A nanobody against a helical patch of 6-carboxytetrahydropterin synthase

A tyrosine stands in the middle of this site, on a helix of the bacterial enzyme 6-carboxytetrahydropterin synthase. Its ring offers a broad, mostly nonpolar surface, with glutamates to one side and an asparagine and a histidine to the other. The binder is a nanobody, a single antibody domain whose binding loops are CDR1, CDR2 and CDR3. Every structure and binding outcome here is predicted by computer, and none is measured.

The target sequence is MNSTRSIFITFQREGIHCWPDAIQHQGVEFLAHPHRHMFHFKVELEVKHNDREVEFILLKRELSGLYDEGVLKLDKKSCEMLAEELVGYVVNHYPCRRLAVEVSEDGENGARILCNT

The starting nanobody is EVQLVESGGGTVQPGGSLRLSCEVSGTIDRIFARGWDRQAPGKQRELVATIYSIFSPDYADSVKGRFAISRDKDKNTVYLEMNNLKPEDTAVYYCDVLYIDSEDGTIRRSWGQGTQVTVSS

Predicted complex (target, then binder):
């Protein structure tokens, strides 16, 4: 088995979202209304050598800078959808690499996408 | 199966304008990004422009301020407006999509057949 090297970055953005269909799900109907979380983003990206091929402070600035300032207005978006949007950007800009993207609500529950670009 | 059909290429004078169109169809679950690449004779294919669902579009430095990418959600069509064209913009232009294939759930990128753009005096 060959080993790989990855760097990782995290950033957090406050956001407001809802799940309108939650009214049909007993016990979580309150999710249908707009509600606020601190969304935690984590991106792990394979690098091709061990001396800052991709510098993680610059990567963090690039990825966090994709989002408008202030509280994110996420409408009906799930953590899965948020992760997918970020995957699309990273795959396009950093091809041919292992990638993991994780988005969680308040660091507790979330979604994770693992892919090779 | 995903199909991309480009149109709108042709020959123009320097300083002219063209609008490329791309119609996207097939077994697509989600599209992450839509874009245009180009390849001039003897050169490597290069990314020209990319449009995302929520992020600002990306452009190659050589086309910033001259080209604009857009899409029509109702027709699943992607456009590239090319203004102030220069001889160095001569290339075959390819539409591309980055997507999840609905048949197997994998992330794929597909390109169309290409449309020729020629800028000559």
């Amino acid at each position: 088995m060959n080993s790989t090297r990855s760097i990782f970055i995290t950033f957090q953005r406050e956001g407001i979202h809802c799940w309108p269909d939650a009214i049909q799900h007993q016990g979580v109907e309150f999710l249908a209304h707009p509600h606020r979380h601190m969304f935690h983003f984590k991106v792990e990206l394979e690098v091709k050598h061990n001396d800052r091929e991709v510098e993680f402070i610059l990567l963090k600035r690039e990825l966090s800078g994709l989002y408008d300032e202030g509280v994110l207005k996420l409408d009906k978006k799930s953590c899965e959808m948020l992760a997918e949007e970020l995957v699309g950007y990273v795959v396009n800009h950093y091809p041919c690499r292992r990638l993991a993207v994780e988005v969680s609500e308040d660091g507790e529950n979330g979604a994770r996408i693992l892919c090779n670009t | 199966e995903v199909q991309l059909v480009e149109s709108g290429g042709g020959t123009v004078q320097p300083g002219g304008s063209l609008r490329l169109s791309c119609e996207v169809s097939g077994t697509i679950d989600r599209i992450f990004a839509r874009g245009w690449d180009r390849q001039a004779p003897g050169k490597q294919r290069e990314l020209v422009a990319t449009i995302y669902s929520i992020f600002s579009p990306d452009y190659a430095d050589s086309v910033k301020g001259r080209f604009a990418i857009s899409r029509d959600k109702d027709k699943n069509t992607v456009y590239l407006e090319m203004n102030n064209l220069k001889p160095e913009d001569t290339a075959v232009y390819y539409c591309d999509v980055l997507y999840i294939d609905s048949e197997d759930g994998t992330i794929r990128r597909s390109w169309g057949q290409g449309t020729q753009v020629t800028v000559s005096s």

Numbering runs sequentially along each chain, with no antibody scheme. The central tyrosine is the target's Y89. At the start, the binder's CDR1 meets target E84, its CDR2 stretches from target L66 and Y67 across Y89 to H93, and its CDR3 reaches target G88, V91, N92 and C115. All mutations are in the binder, and each mutant is compared with the reference, the best design so far.

What happens with R to Y at position 30 and F to W at position 55? Computed binding goes down sharply, and the mutant has no reliable placement. In the reference, binder R30 forms a salt bridge with target E84, while binder F55 nestles among target L66, Y67, E85, L86 and Y89. Tyrosine gives up the charge pairing, and tryptophan may be too large for that pocket.

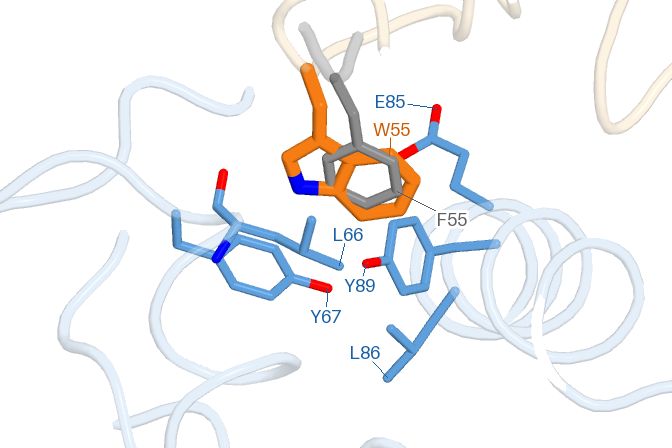
F to W at position 55 beside target L66, Y67, E85, L86 and Y89, with the old side chain gray, the new one orange and target residues blue. The close-ups each come from a single predicted structure, whose polar contacts are dashed; the text follows the consensus of the predictions, so the two can differ.

How does the binder fare with R to L at position 30, T to N at 50, D to Y at 58 and I to V at 107? It ranks lower, with its position on the target uncertain. The original residues supply the salt bridge to target E84, hydrogen bonds to N92 and H93, and a contact with C115. With so much altered together, no single cause stands out.

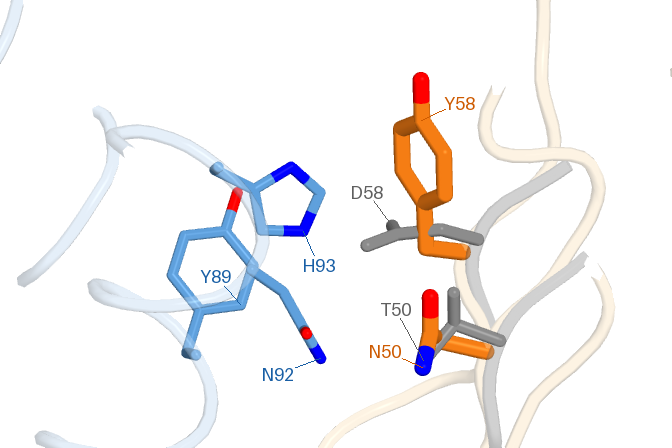
D to Y at position 58 and T to N at position 50, near target Y89, N92 and H93.

What about T to V at position 50 with S to G at position 53, both in CDR2? This is a much poorer predicted binder, with no dependable binding geometry. Valine resembles threonine in shape but lacks the hydroxyl for a hydrogen bond to target N92. Binder S53 only grazes target E85, though glycine there could loosen the loop.

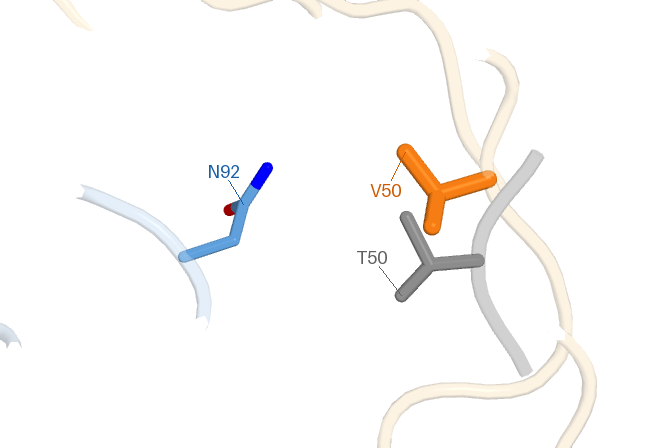
T to V at position 50, next to target N92.

Next, what comes of R to D at position 30, F to Y at 32, I to V at 54 and L to D at 98? The mutant comes out behind in the prediction and finds no settled position. One aspartate brings a negative charge toward target E84, and the other replaces a leucine resting on target G88 and V91. Either could hurt, obscuring the milder mutations facing E84 and E85.

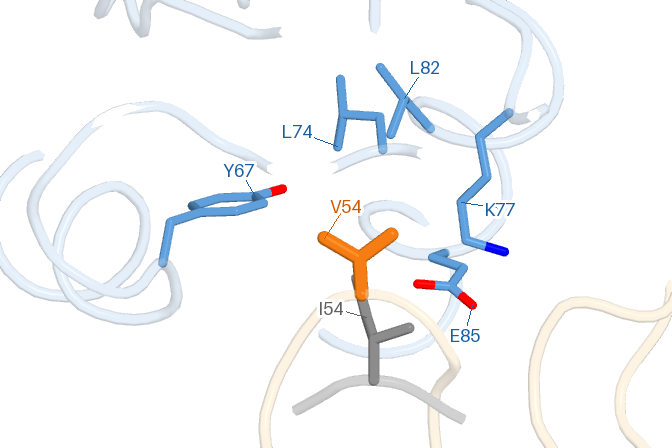
I to V at position 54, with target Y67, L74, K77, L82 and E85.

What does F to Y at position 32 do alongside Y to R at position 52? By the model, the mutant is far less likely to bind, and its placement is unclear. Binder Y52 lies against target G88 and Y89 and hydrogen bonds to N92 and H93. Arginine can donate hydrogen bonds but probably cannot replace the ring's fit. The added hydroxyl at position 32, near target E84, may also matter.

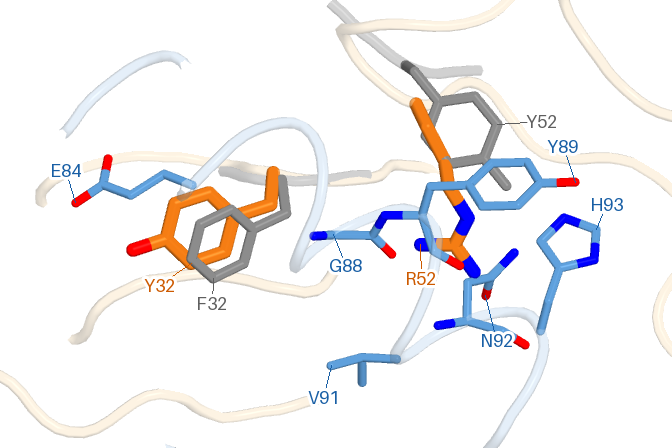
Y to R at position 52 and F to Y at position 32, overlaid on the reference pose near target E84, G88, Y89, N92 and H93.

How do I to A at position 54 and I to W at position 107 play out? Computed binding goes up, and this mutant becomes the reference. Alanine still touches target E85. Tryptophan leaves target C115 to lie across E84, V87 and G88, while binder R30 keeps its salt bridge but no longer presses against E84. Since glycine has no side chain, G88 leaves room for a broad ring, a plausible source of the gain, although the alanine may contribute.

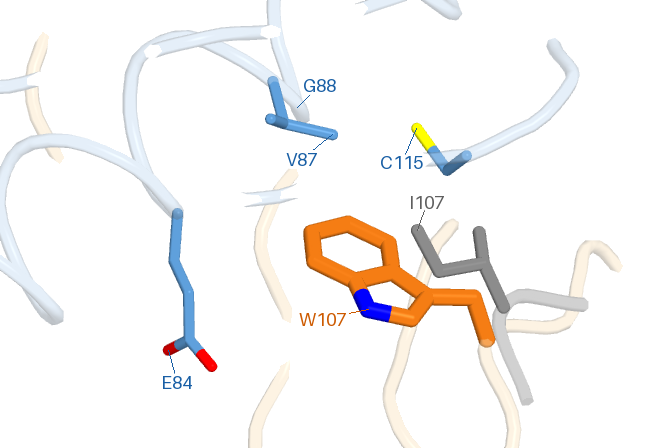
I to W at position 107, with target E84, V87, G88 and C115.

What follows from T to N at position 50 and R to V at position 109? The design ranks lower. Both original residues hydrogen bond to target N92. Asparagine preserves its bond, whereas the short, nonpolar valine makes no lasting contact with the target. That makes the missing CDR3 arginine the likelier cause.

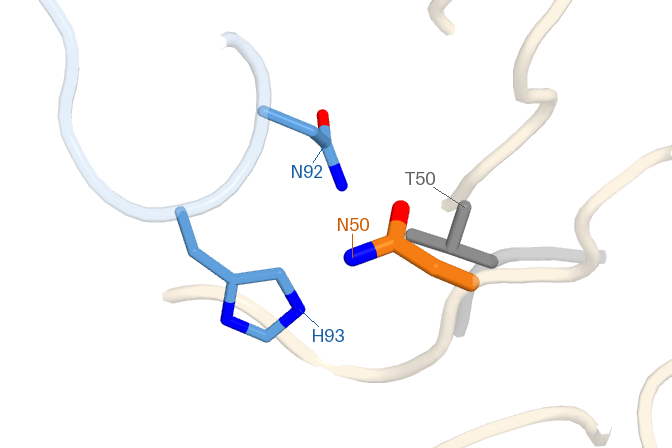
T to N at position 50, near target N92 and H93.

Where do F to V at position 55, D to N at 58 and L to I at 98 leave the binder? It falls far behind in the prediction, without a trustworthy placement. Valine is probably too short to span the pocket between target L66 and Y89. The other mutations are gentler, removing a charge beside target H93 and reshaping the side chain over G88 and V91.

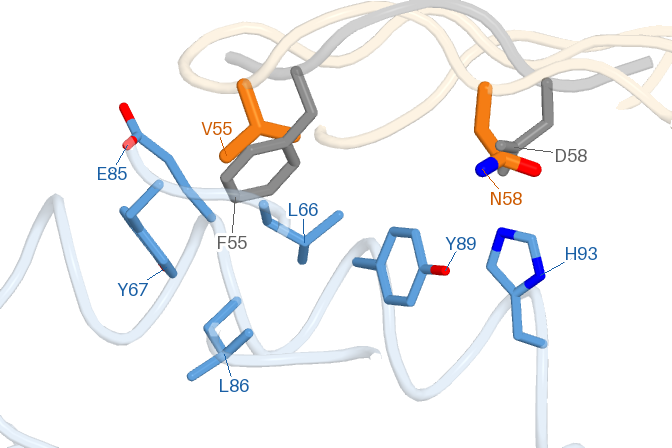
F to V at position 55 and D to N at position 58, with target L66, Y67, Y89 and H93.

What is the effect of T to D at position 50 with F to Y at position 55? The result is a poorer predicted binder. Aspartate keeps the hydrogen bond to target N92. Tyrosine stays in the pocket and hydrogen bonds to target Y67 and the backbone of L86, but loses its snug contact with L86. Binder F32 also picks up target G88. The cost of burying a hydroxyl or a new charge may outweigh these additions.

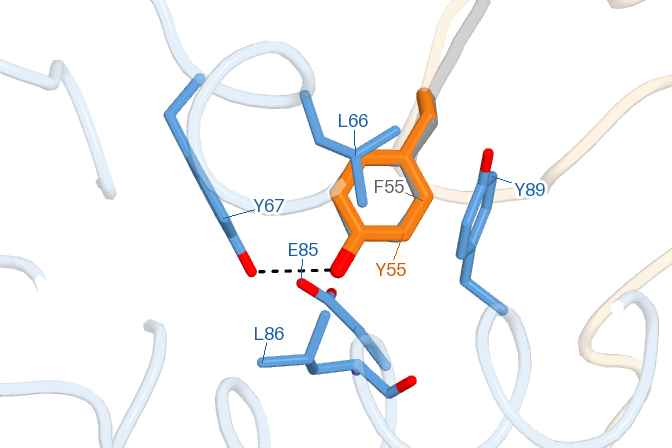
F to Y at position 55, among target L66, Y67, E85, L86 and Y89.

How does the model treat F to V at position 32, L to Y at 98 and R to F at 109? Computed binding drops steeply. Valine still meets target E84, but tyrosine shifts from G88 and V91 to V91 and N92, and phenylalanine holds no stable contact. The lost arginine bond to target N92 is again a suspect, perhaps compounded by the bulkier residue at binder position 98.

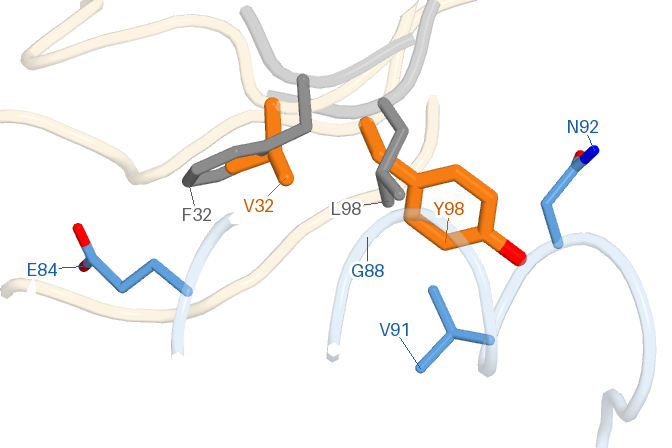
L to Y at position 98 and F to V at position 32, with target E84, G88, V91 and N92.

What if the mutations are R to N at position 30, F to R at 55 and D to H at 58? The mutant ranks much lower, and the model cannot place it reliably. Arginine would put a charge among the target's leucines and tyrosines, probably a costly exchange. The salt bridge to target E84 also goes, along with the aspartate that bonds to H93.

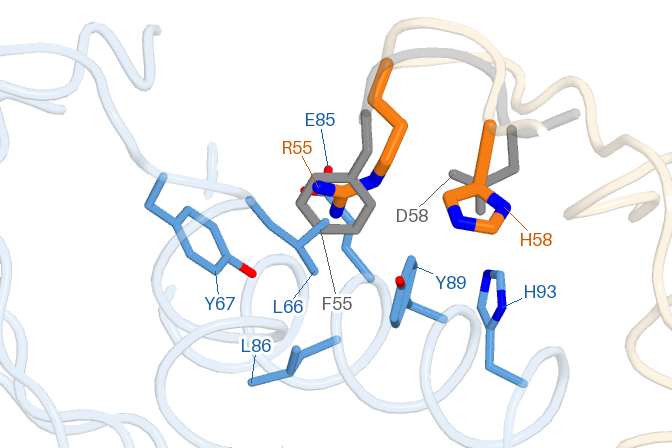
F to R at position 55 and D to H at position 58, near target L66, Y67, Y89 and H93.

And with F to L at position 32, A to S at 54 and F to H at 55? Binding becomes far less likely, by the model. Leucine keeps the contact with target E84, serine adds a hydrogen bond to E85, and binder D58 settles against H93. Histidine, however, retains target L66, Y67 and Y89 while losing E85 and L86. This smaller, more polar ring seems to fill the pocket poorly.

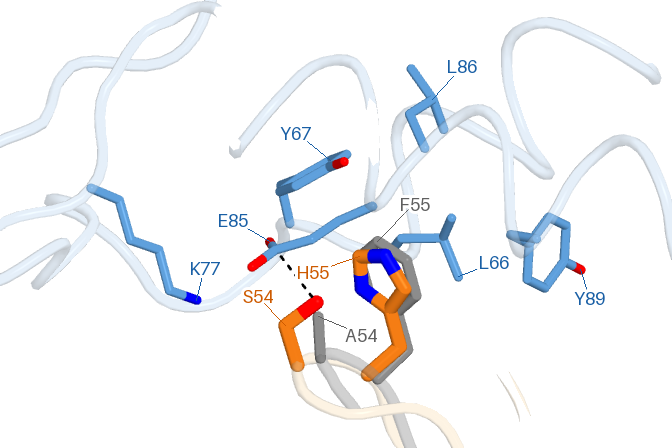
F to H at position 55 and A to S at position 54, with target L66, Y67, E85, L86 and Y89.

What do R to Q at position 30 and L to I at position 98 bring? Computed binding holds about level, and the reference stays. Glutamine only brushes target E84, so the salt bridge is gone, and isoleucine keeps V91 while trading G88 for N92. Unless the mutations offset each other, both are tolerated, suggesting that the salt bridge is not essential here.

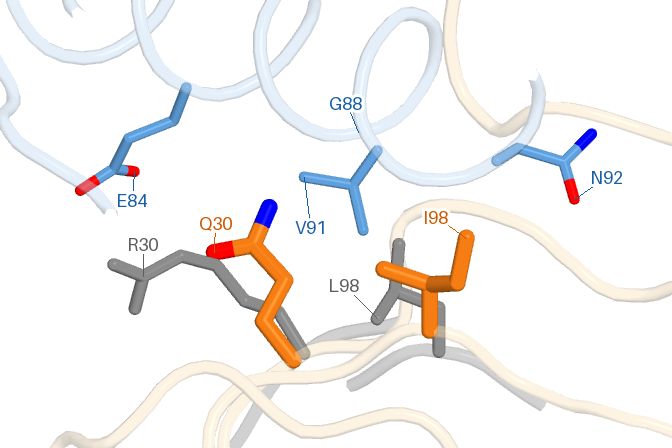
L to I at position 98 and R to Q at position 30, with target E84, G88, V91 and N92.

How does the combination of F to L at position 32, S to N at 53, A to I at 54 and W to L at 107 compare? It comes out ahead in the prediction and takes over as the reference. Binder L32 covers target G88 as well as E84, I54 rests on E85, and N53 has no persistent contact. Binder L107 gives up the tryptophan's patch for target C115, while binder R30 and D58 lean on target E84 and H93, respectively. The contacts do not single out a cause, but the tryptophan is evidently replaceable.

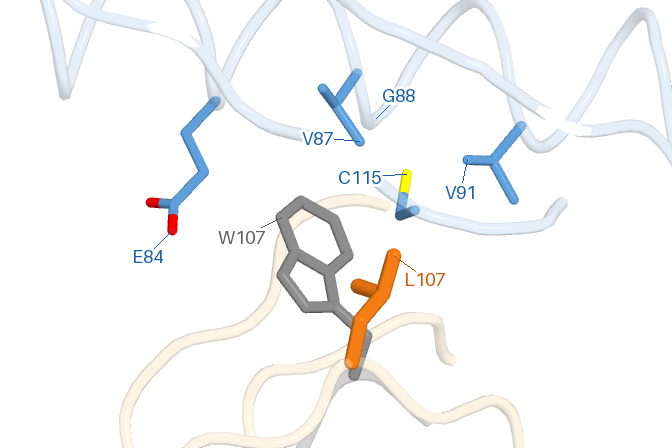
W to L at position 107, with target E84, V87, G88, V91 and C115.

What results from F to G at position 55 and L to K at position 98? The mutant is a far poorer predicted binder and sits differently on the target. Glycine gives up the pocket and merely skims target K77 and E85. Lysine leaves G88 and V91 and hydrogen bonds to the backbone of target G65. Removing these nonpolar supports together probably unseats the nanobody.

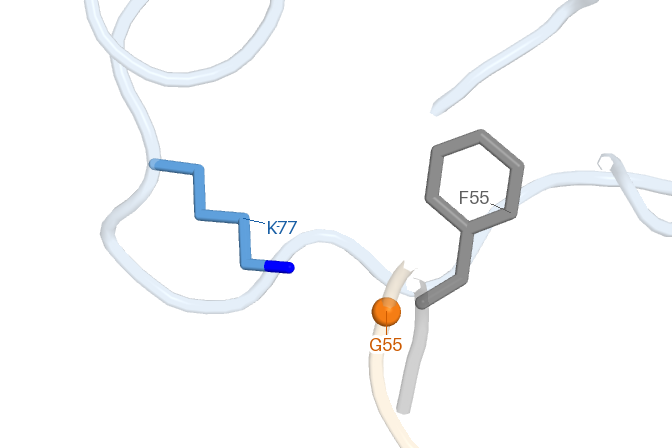
F to G at position 55 near target K77, with the reference overlaid on the mutant's pose.

What does CDR2 make of Y to K at position 52, I to T at 54 and F to I at 55? Computed binding falls a long way, and no clear arrangement emerges. Both rings that flank target Y89 are gone, as is the tyrosine's hydrogen bond to H93, and a smaller residue faces E85. Isoleucine is hydrophobic but may lack the flat shape that the pocket suits.

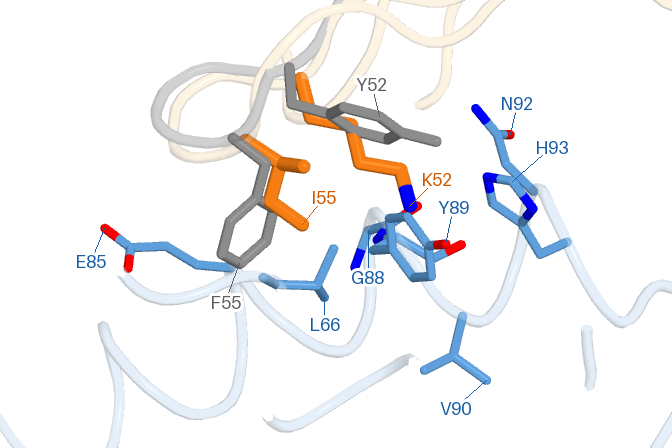
F to I at position 55 and Y to K at position 52, overlaid on the reference pose near target L66, G88, Y89 and H93.

How about Y to H at position 52, I to Q at 54, F to H at 55 and R to I at 109? This mutant ranks far lower, with its placement in doubt. The histidines keep rings beside target Y89 but offer less nonpolar surface. Glutamine changes the contact with target E85, and isoleucine cannot reproduce the arginine's bond to N92, so the blame may be shared.

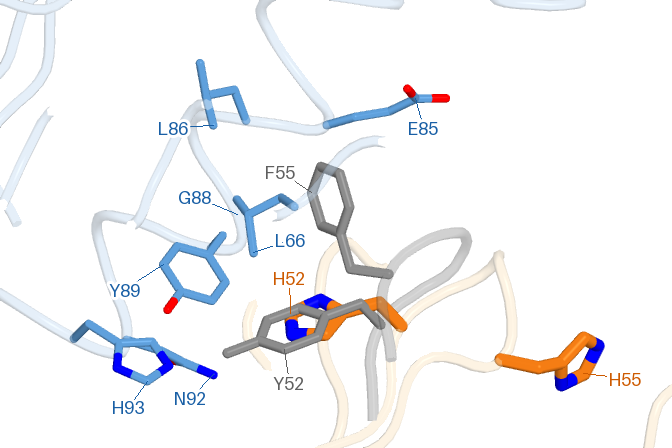
Y to H at position 52 and F to H at position 55, overlaid on the reference pose near target L66, L86, Y89 and H93.

What happens with A to S at position 33, I to M at 54 and D to E at 58? The mutant is a better predicted binder and becomes the reference. Serine turns a glancing contact into a hydrogen bond with target N92. Methionine, longer and more flexible than isoleucine, reaches beyond target E85 to Y67, K77 and L82. Glutamate keeps the hydrogen bond to H93 and now lies against Y89, and binder N53 comes to rest on target E85. Any of these could help.

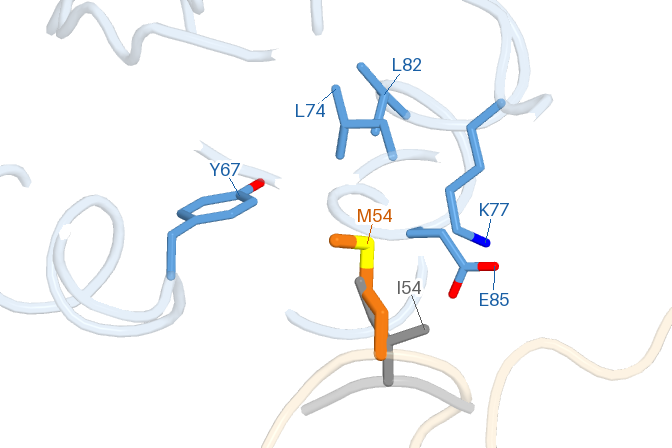
I to M at position 54, with target Y67, L74, K77, L82 and E85.

That mutant is the best overall, ranking far above the start with a confidently modelled interface. It differs from the start by L32, S33, N53, M54, E58 and L107.

Its sequence is EVQLVESGGGTVQPGGSLRLSCEVSGTIDRILSRGWDRQAPGKQRELVATIYNMFSPEYADSVKGRFAISRDKDKNTVYLEMNNLKPEDTAVYYCDVLYIDSEDGTLRRSWGQGTQVTVSS

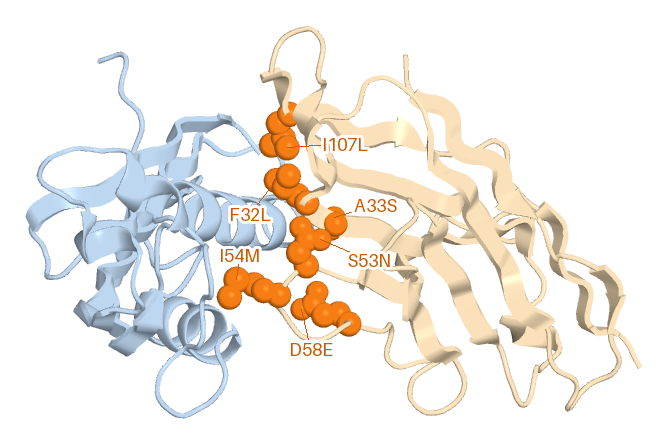
The final complex, with the target pale blue, the binder pale orange and side chains that differ from the start as orange spheres.

For this target, the predictions favor an interface built around CDR2. Binder F55 fills the pocket of target L66, Y67, E85, L86 and Y89, and binder Y52 adds a ring against Y89 with a hydroxyl near N92. Every mutant replacing either ranks lower, although each carries other mutations too. A long, flexible, nonpolar residue at binder position 54 extends the contact toward target K77 and L82.

Around that core, the model favors medium-sized nonpolar residues at binder positions 32 and 98, over target G88 and V91. It also favors polar partners at the edges: binder S33 and R109 for target N92, E58 for H93, and N53 for E85. Binder positions 30 and 107 appear more forgiving. The predictions argue against shrinking, enlarging or adding polarity to F55, putting a charge at position 98, or trading R109 for a nonpolar residue. A new hydrogen bond does not by itself make a better predicted binder, especially when nonpolar contact is lost alongside it.